The target is large ribosomal subunit protein bL9 from Alphaproteobacteria.

Target sequence: MANIELILLQRVEKLGQMGELVKVKPGYARNFLLPQAKAVRATKVNKERFERERVQLEAQNLKRREEAERIAERVDGLAVTLIRQASEASALYGSVSSRDIAEAATAAGLGIERNQVLLVHPIKTLGISNVRVELHPEVHIQIKVNVARSQEEAEKQARGEAIAREEDEQLDIGPLFGQEEEEPAA

Starting minibinder sequence: GKEAKLEALDQIAMSAAFSLINFLQDVGEKGNASEEERRQVREGAESHARKVRLWERIREAIEAQ

Modelled complex:
Amino acid sequence: MANIELILLQRVEKLGQMGELVKVKPGYARNFLLPQAKAVRATKVNKERFERERVQLEAQNLKRREEAERIAERVDGLAVTLIRQASEASALYGSVSSRDIAEAATAAGLGIERNQVLLVHPIKTLGISNVRVELHPEVHIQIKVNVARSQEEAEKQARGEAIAREEDEQLDIGPLFGQEEEEPAA
Amino acid sequence: GKEAKLEALDQIAMSAAFSLINFLQDVGEKGNASEEERRQVREGAESHARKVRLWERIREAIEAQ
């Protein structure tokens, strides 16, 4: 099937910016871009209307981006805790999904929906993960998702990460678990 | 004619997309939106998606004429 030409109504990662003309496979257009109002068909009339309204749309986008940036600054360092049962090997008996994270973040004061949580794979182990959250197409944050058997374990896990983070702030000191060999020669 | 019907349909879809974008950005993309606001955003997005799927079926039928 032939590609469909669309006008983007917002930035779409790895595809383009607001106002760009893109050609995409029909399935991507019909199942994602069009239904979510990320794009419209690039007909002559629609192109002309977009250009007449471009300045207003860009101003609204900037206002929304700035509001999202203020939220991002307010929630800097946000951590959410989820209590789950796990095996002795620290494997969850189920998983933590984007929906679970969105609900926990909302309870913690960051009202978001599951489609704003950019989780490639459900979390299946105990521990702390950095999870990307979209506040605006151009504004993303990282939140910490702390999965533990109990609130007490969650607090222990958070203390362990805090100690490791302090070591990383001294520059060129890798975590004790040996990811990067960047320790200073002296 | 056929082309006029397709143009009208595409204009309707564009107007709906603009309306949803303004609504979503005003209500549902805020970090401290209320539970009611988040529900309205979710329902509005679902309604829009259903309309788009219908409009794509109508477009296909018109193109087949």
């Amino acid at each position: 099937m032939a590609n469909i030409e669309l006008i983007l109504l917002q930035r779409v990662e790895k595809l383009g910016q607001m106002g760009e003309l893109v050609k995409v496979k029909p399935g991507y257009a019909r199942n994602f871009l069009l239904p979510q109002a990320k794009a419209v068909r690039a007909t002559k009339v629609n192109k002309e209307r977009f250009e007449r309204e471009r300045v207003q749309l860009e101003a609204q986008n900037l206002k929304r981006r700035e509001e999202a940036e203020r939220i991002a600054e307010r929630v800097d360092g946000l951590a959410v805790t989820l209590i789950r049962q796990a095996s002795e090997a620290s494997a969850l008996y189920g998983s933590v999904s984007s929906r679970d994270i969105a609900e926990a973040a909302t309870a913690a004061g960051l009202g978001i929906e599951r489609n704003q949580v950019l989780l490639v794979h459900p979390i299946k182990t105990l521990g702390i993960s950095n999870v990307r959250v979209e506040l605006h197409p151009e504004v993303h944050i990282q939140i910490k998702v702390n999965v533990a058997r109990s609130q007490e374990e969650a607090e222990k896990q958070a203390r362990g990460e805090a100690i490791a983070r302090e070591e990383d702030e001294q520059l060129d000191i890798g975590p004790l678990f040996g990811q990067e060999e960047e320790e200073p020669a002296a | 004619g056929k082309e006029a019907k397709l143009e009208a349909l595409d204009q309707i879809a564009m107007s709906a997309a603009f309306s949803l974008i303004n609504f979503l950005q005003d209500v549902g993309e805020k970090g401290n939106a209320s539970e009611e606001e988040r529900r309205q955003v979710r329902e509005g997005a679902e309604s829009h998606a259903r309309k788009v799927r219908l409009w794509e079926r109508i477009r296909e039928a018109i193109e087949a004429q």

All structures and binding effects described here are computed predictions, not measurements.

The first trial makes the replacement I21->F in the binder's first helix, where isoleucine rests against target L9. Predicted binding is weaker, so the starting design remains the current lead. The phenylalanine meets target L57 instead, suggesting that the ring fits poorly beside L9.

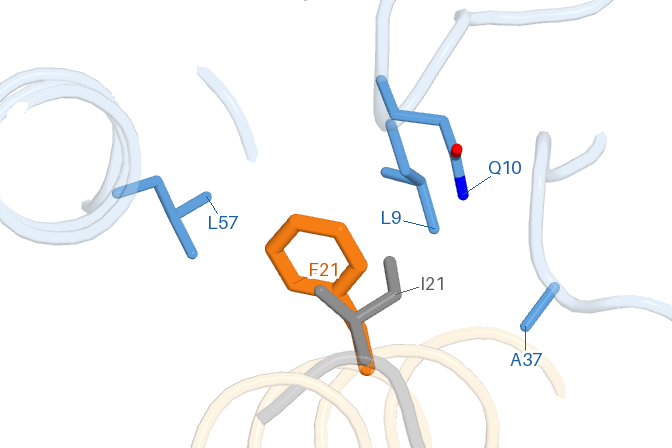
I21->F near target L9, Q10, A37 and L57, with the old side chain gray, the new one orange and target residues blue. Each close-up shows one of several predicted models, with close polar atoms joined by dashes; a bond that most other predictions lack is treated as absent in the text.

In the second helix, E56->H replaces a glutamate that forms salt bridges with target R30 and R41 and touches L34. The variant ranks far lower, and no reliable binding arrangement emerges. Histidine is mostly neutral, so it probably cannot hold the two arginines as a negative charge does.

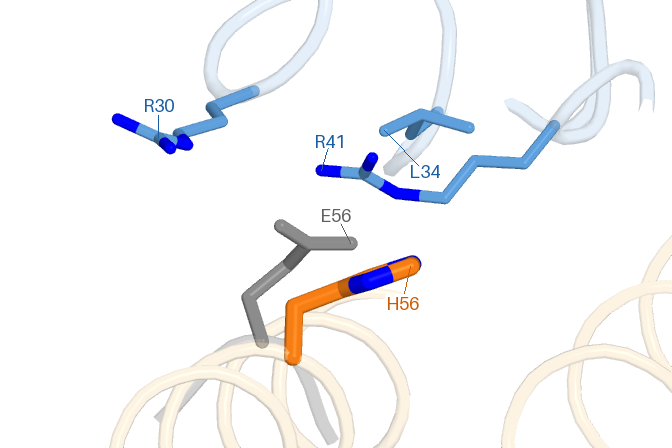
E56->H overlaid on the earlier pose, with target R30, L34 and R41.

F18->L trims a first-helix residue lying against target L9, R49, E53 and L57. This is a better predicted binder and becomes the current lead. Leucine keeps all those neighbors except L9, while binder D10 reaches target R41 and binder N22 gains a hydrogen bond to target Q60. A smaller hydrophobic group may let the helix settle more comfortably.

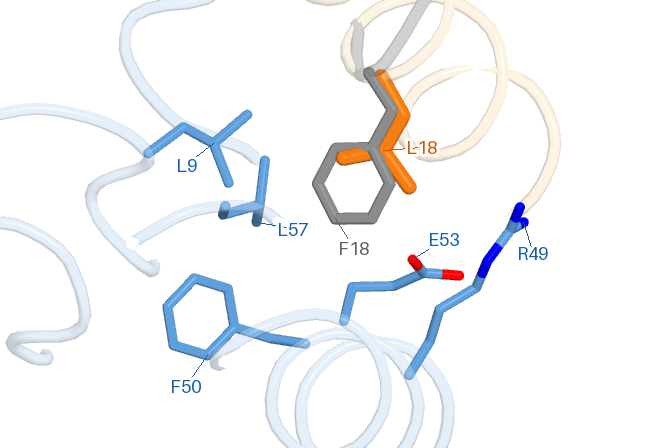
F18->L among target L9, R49, F50, E53 and L57.

Farther along that helix, Q25->L removes an amide that hydrogen-bonds to the backbone of target Q60 and sits against Q60 and R64. Predicted binding is much weaker, with no dependable pose. Leucine's side chain cannot make the hydrogen bond, which may account for the loss.

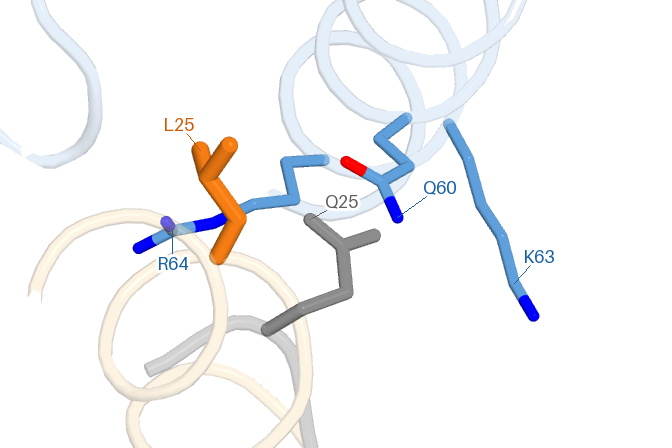
Q25->L overlaid on the earlier pose, with target Q60, K63 and R64.

R42->K + E56->Q alters two charged sites on the second helix: R42 pairs with target E113, and E56 with target R30 and R41. The combination underperforms badly in silico, leaving the binder's placement uncertain. Lysine keeps its position's charge while glutamine does not, making E56->Q the likelier cause, though neither replacement is tested alone.

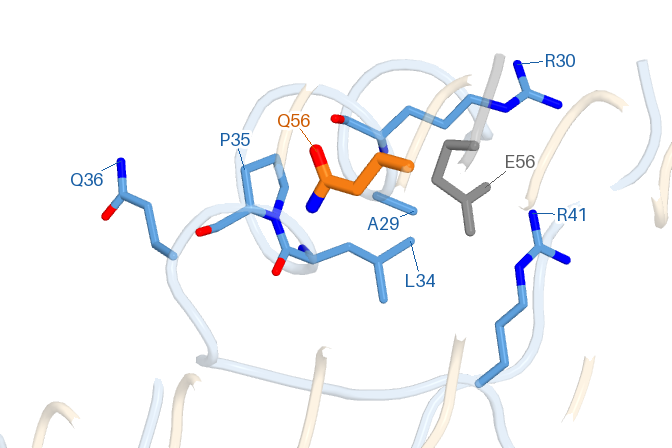
E56->Q overlaid on the earlier pose, near target R30, L34, P35 and R41.

I21->L swaps in an isomer where isoleucine now contacts target L9 and L57. It is predicted to be very harmful. The binder shifts, leucine only grazes target M18, G19 and F50, and binder Q25 loses target R64. Different branching may matter, but the contacts do not explain so large an effect.

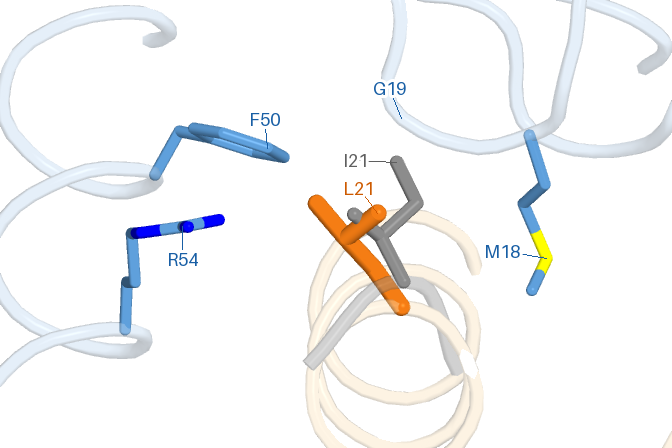
I21->L with the old binder overlaid on the new pose, near target M18, G19 and F50.

Q25->M + E56->D changes both the glutamine beside target Q60 and R64 and the glutamate bridging target R30 and R41. The result is a far poorer predicted binder without a well-defined pose. Methionine lacks the amide, and aspartate keeps the charge but shortens its reach; either or both could be responsible.

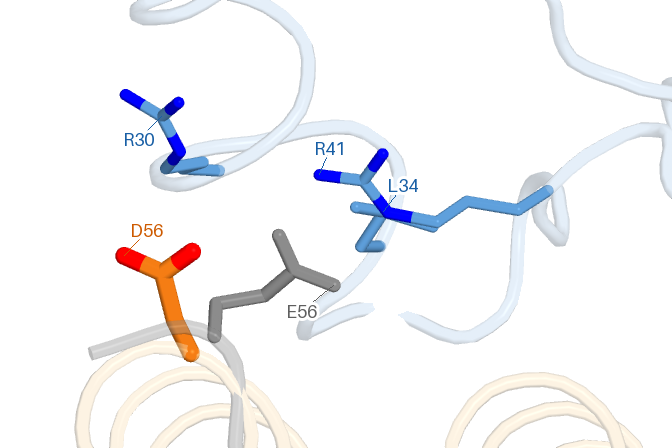
E56->D overlaid on the earlier pose, with target R30, L34 and R41.

L18->A cuts back the leucine that lies against target R49, E53 and L57. The variant ranks far lower and cannot be placed with confidence. A methyl group probably leaves too much space unfilled, so of the three sizes tried here, the middle one seems to fit best.

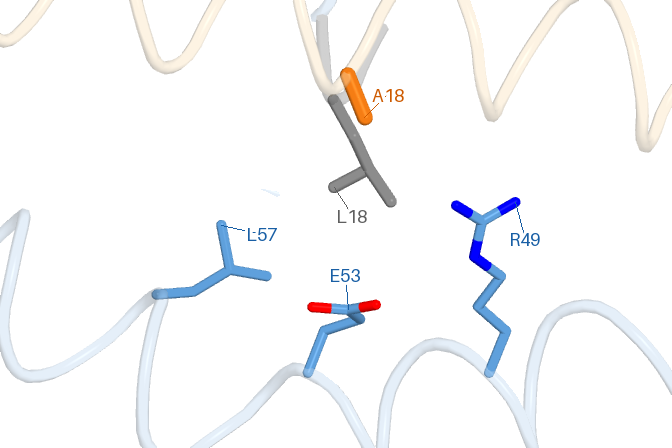
L18->A overlaid on the earlier pose, with target R49, E53 and L57.

I21->N puts a small polar side chain where isoleucine touches target L9 and L57. Predicted binding is stronger, and the replacement joins F18->L in the current lead. Asparagine hydrogen-bonds to target Q10 and the backbone of A37, polar partners that the three hydrophobic side chains presumably leave unsatisfied. Other contacts adjust: binder D10 trades target R41 and N46 for a hydrogen bond to T43, binder L18 trades target E53 for L9, and binder E7 meets target V45.

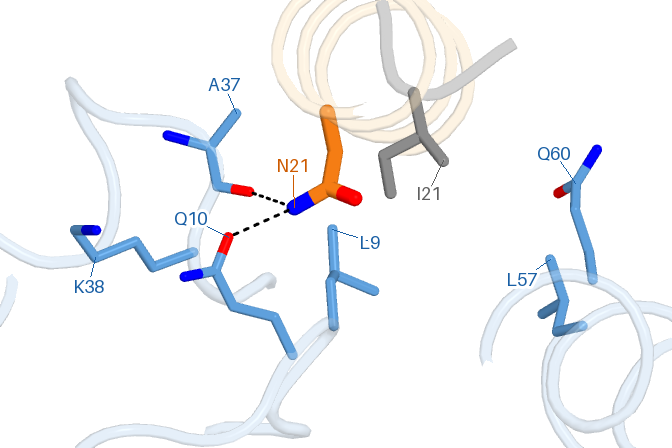
I21->N among target L9, Q10, A37 and L57.

E7->I + E29->A removes a glutamate near each end of the first helix, one resting on target V45 and the other just brushing target L135. The pair outperforms the current lead in silico, and both are carried forward. I7 hardly reaches V45, whereas A29 sits against target R64 and makes a backbone-to-backbone hydrogen bond with L135. Binder D10, R38 and H48 also gain contacts with target V45, T106 and A37, respectively. Alanine may allow a closer approach, but the two contributions cannot be separated.

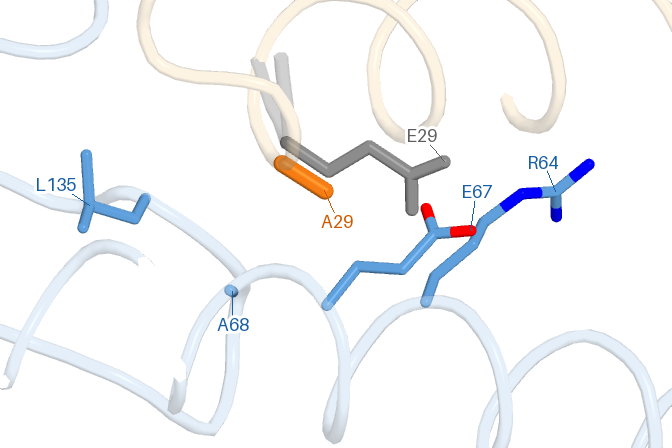
E29->A beside target R64, E67, A68 and L135.

A29->R + R59->E enlarges that alanine beside target R64 and L135, and reverses a second-helix charge lying close to target R41. Predicted binding is far weaker, and the pose is unresolved. Glutamate should complement R41, so a bulky positive group beside R64 is the more obvious suspect, although this trial cannot establish that.

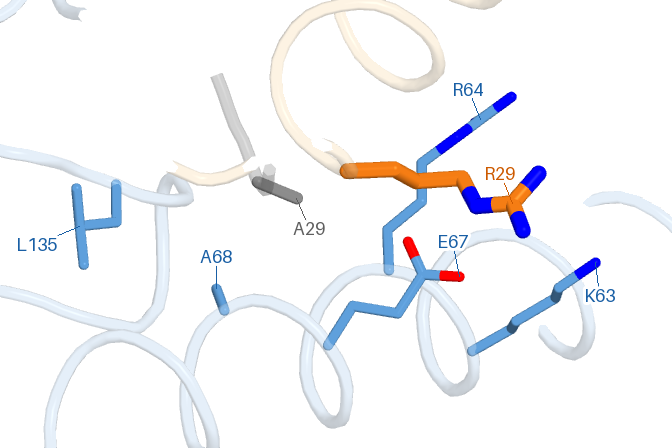
A29->R overlaid on the earlier pose, near target R64, E67 and L135.

H48->F + E56->Q changes a second-helix histidine touching target P35 and A37, along with the glutamate paired with target R30 and R41. Together they are predicted to be very harmful, giving no trustworthy pose. The phenylalanine may contribute, but every variant that replaces E56 has fared badly, which points toward the salt bridges.

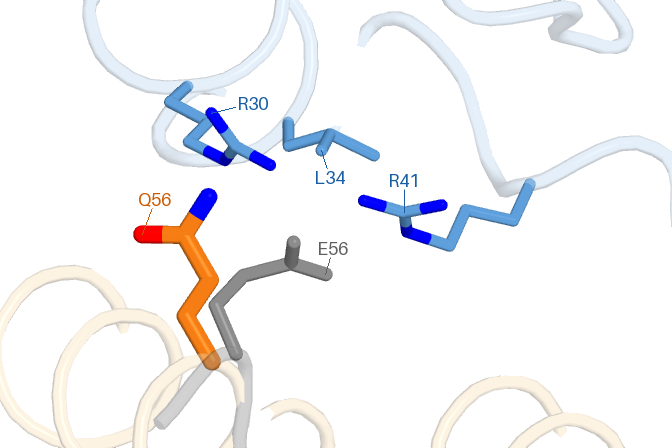
E56->Q overlaid on the earlier pose, with target R30, L34 and R41.

M14->K introduces a charge in the middle of the first helix, where methionine nestles among target V40, N46, R49 and F50. This is a much poorer predicted binder, with no settled placement. Burying lysine in a partly hydrophobic pocket, next to an arginine, is probably costly.

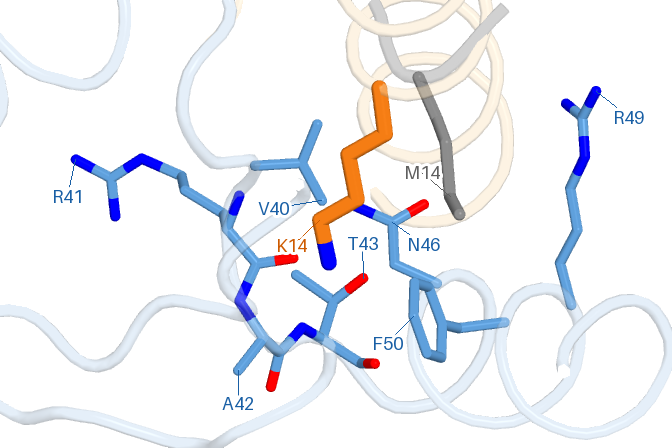
M14->K overlaid on the earlier pose, among target V40, N46, R49 and F50.

Next door, S15->D replaces a serine that hydrogen-bonds to target R49. The replacement is predicted to be harmless but brings no clear gain, so the current lead keeps serine. Aspartate forms a salt bridge with R49, perhaps offset by binder D10 losing target V45 and binder A17 losing target A37.

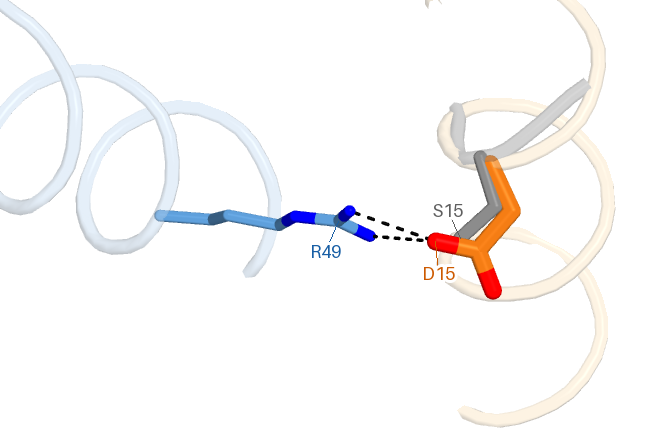
S15->D beside target R49.

M14->R + A29->E puts charges in place of the methionine among target V40, N46, R49 and F50 and the alanine beside target R64 and L135. Predicted binding is much weaker. The binder moves, leaving R14 just grazing target H136 and E29 without a steady partner, while binder D10, S15 and A17 lose contacts. Arginine probably suits the pocket no better than lysine, though restoring the glutamate may also contribute.

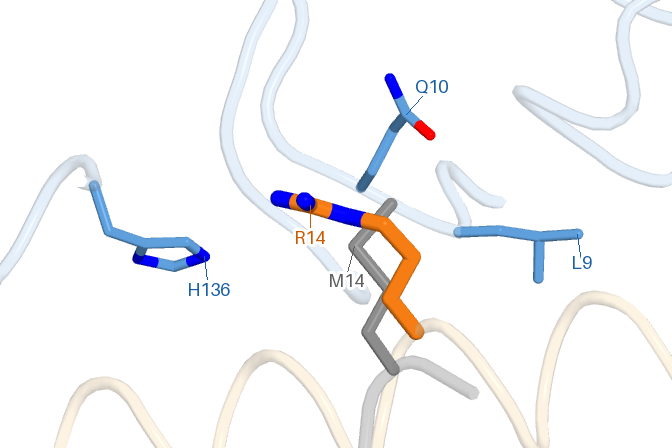
M14->R with the old binder overlaid on the new pose, near target L9, Q10 and H136.

G28->H adds a side chain late in the first helix, where glycine only skims target Q116 and L135. The variant ranks about the same and is not kept. Histidine rests against Q116, but binder A29 loses its backbone bond to L135 and binder A17 loses target A37. The gain and losses may cancel.

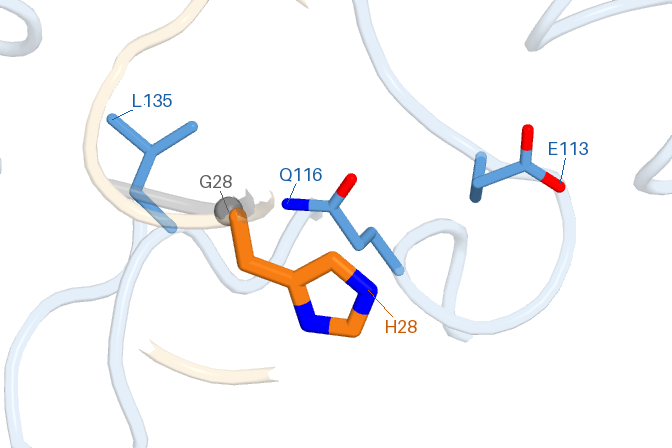
G28->H near target E113, Q116 and L135.

Q25->F replaces a glutamine that, in the current lead, hydrogen-bonds to target H136 and touches P137. It underperforms in silico. The ring contacts target R64, H136 and P137, but the hydrogen bond is gone, as are the backbone bonds from binder A29 and A33 to target L135 and G111. Binder L18 also loses target L57. As with leucine here, a hydrophobic group seems a poor substitute for the amide.

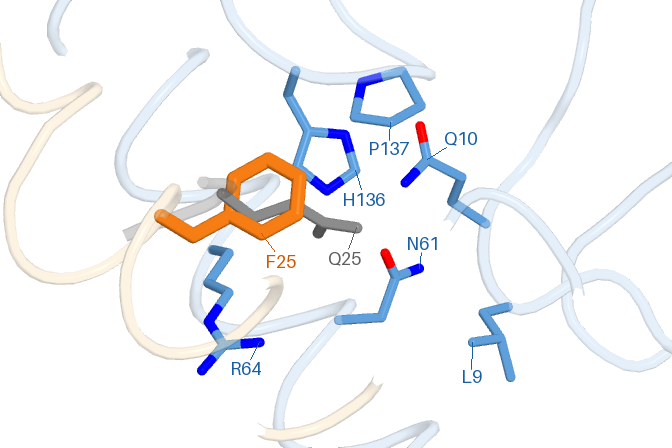
Q25->F near target R64, H136 and P137.

D10->T + A33->Q changes a first-helix aspartate that hydrogen-bonds to target T43 and touches V45, and a loop alanine whose backbone pairs with that of target G111. The variant ranks far lower, with no reliable pose. Threonine may miss the bond to T43, or glutamine may disturb the loop; the trial cannot tell these apart.

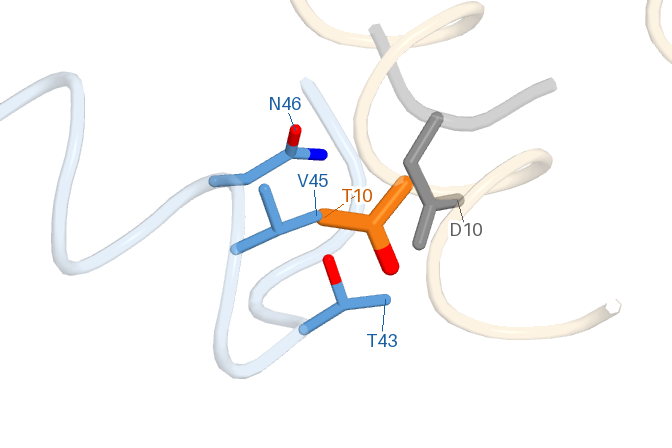
D10->T overlaid on the earlier pose, with target T43, V45 and N46.

The best design overall carries E7->I + F18->L + I21->N + E29->A. It is a far better predicted binder than the start, with a confidently modelled interface.

Final sequence: GKEAKLIALDQIAMSAALSLNNFLQDVGAKGNASEEERRQVREGAESHARKVRLWERIREAIEAQ

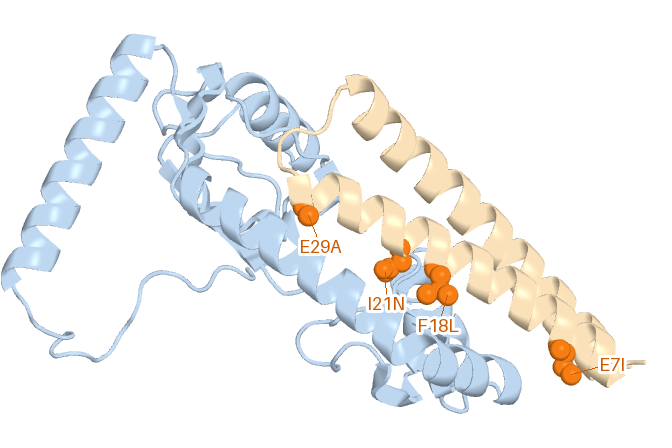
The final complex, with the target pale blue, the binder pale orange and side chains that differ from the start as orange spheres.

Against this target, the predictions favor a first helix that mixes hydrophobic and polar contacts. They prefer methionine at binder position 14, against target V40 and F50, and a medium-sized leucine at 18, against target L9 and L57. Amides do best at 21 and 25, with asparagine bonding to target Q10 and A37 and glutamine to target H136. Alanine at 29 appears helpful, though it is never tested alone, while 15 tolerates aspartate and 28 histidine.

On the second helix, the predictions favor keeping glutamate at 56 to bridge target R30 and R41. Binder R42 pairing with target E113, binder D10 bonding to target T43 and the loop's backbone bonds to target G111 also look worth preserving, on less direct evidence. The choices to avoid are a positive charge at 14, alanine or phenylalanine at 18, hydrophobic side chains at 21 and 25, and loss of the negative charge at 56.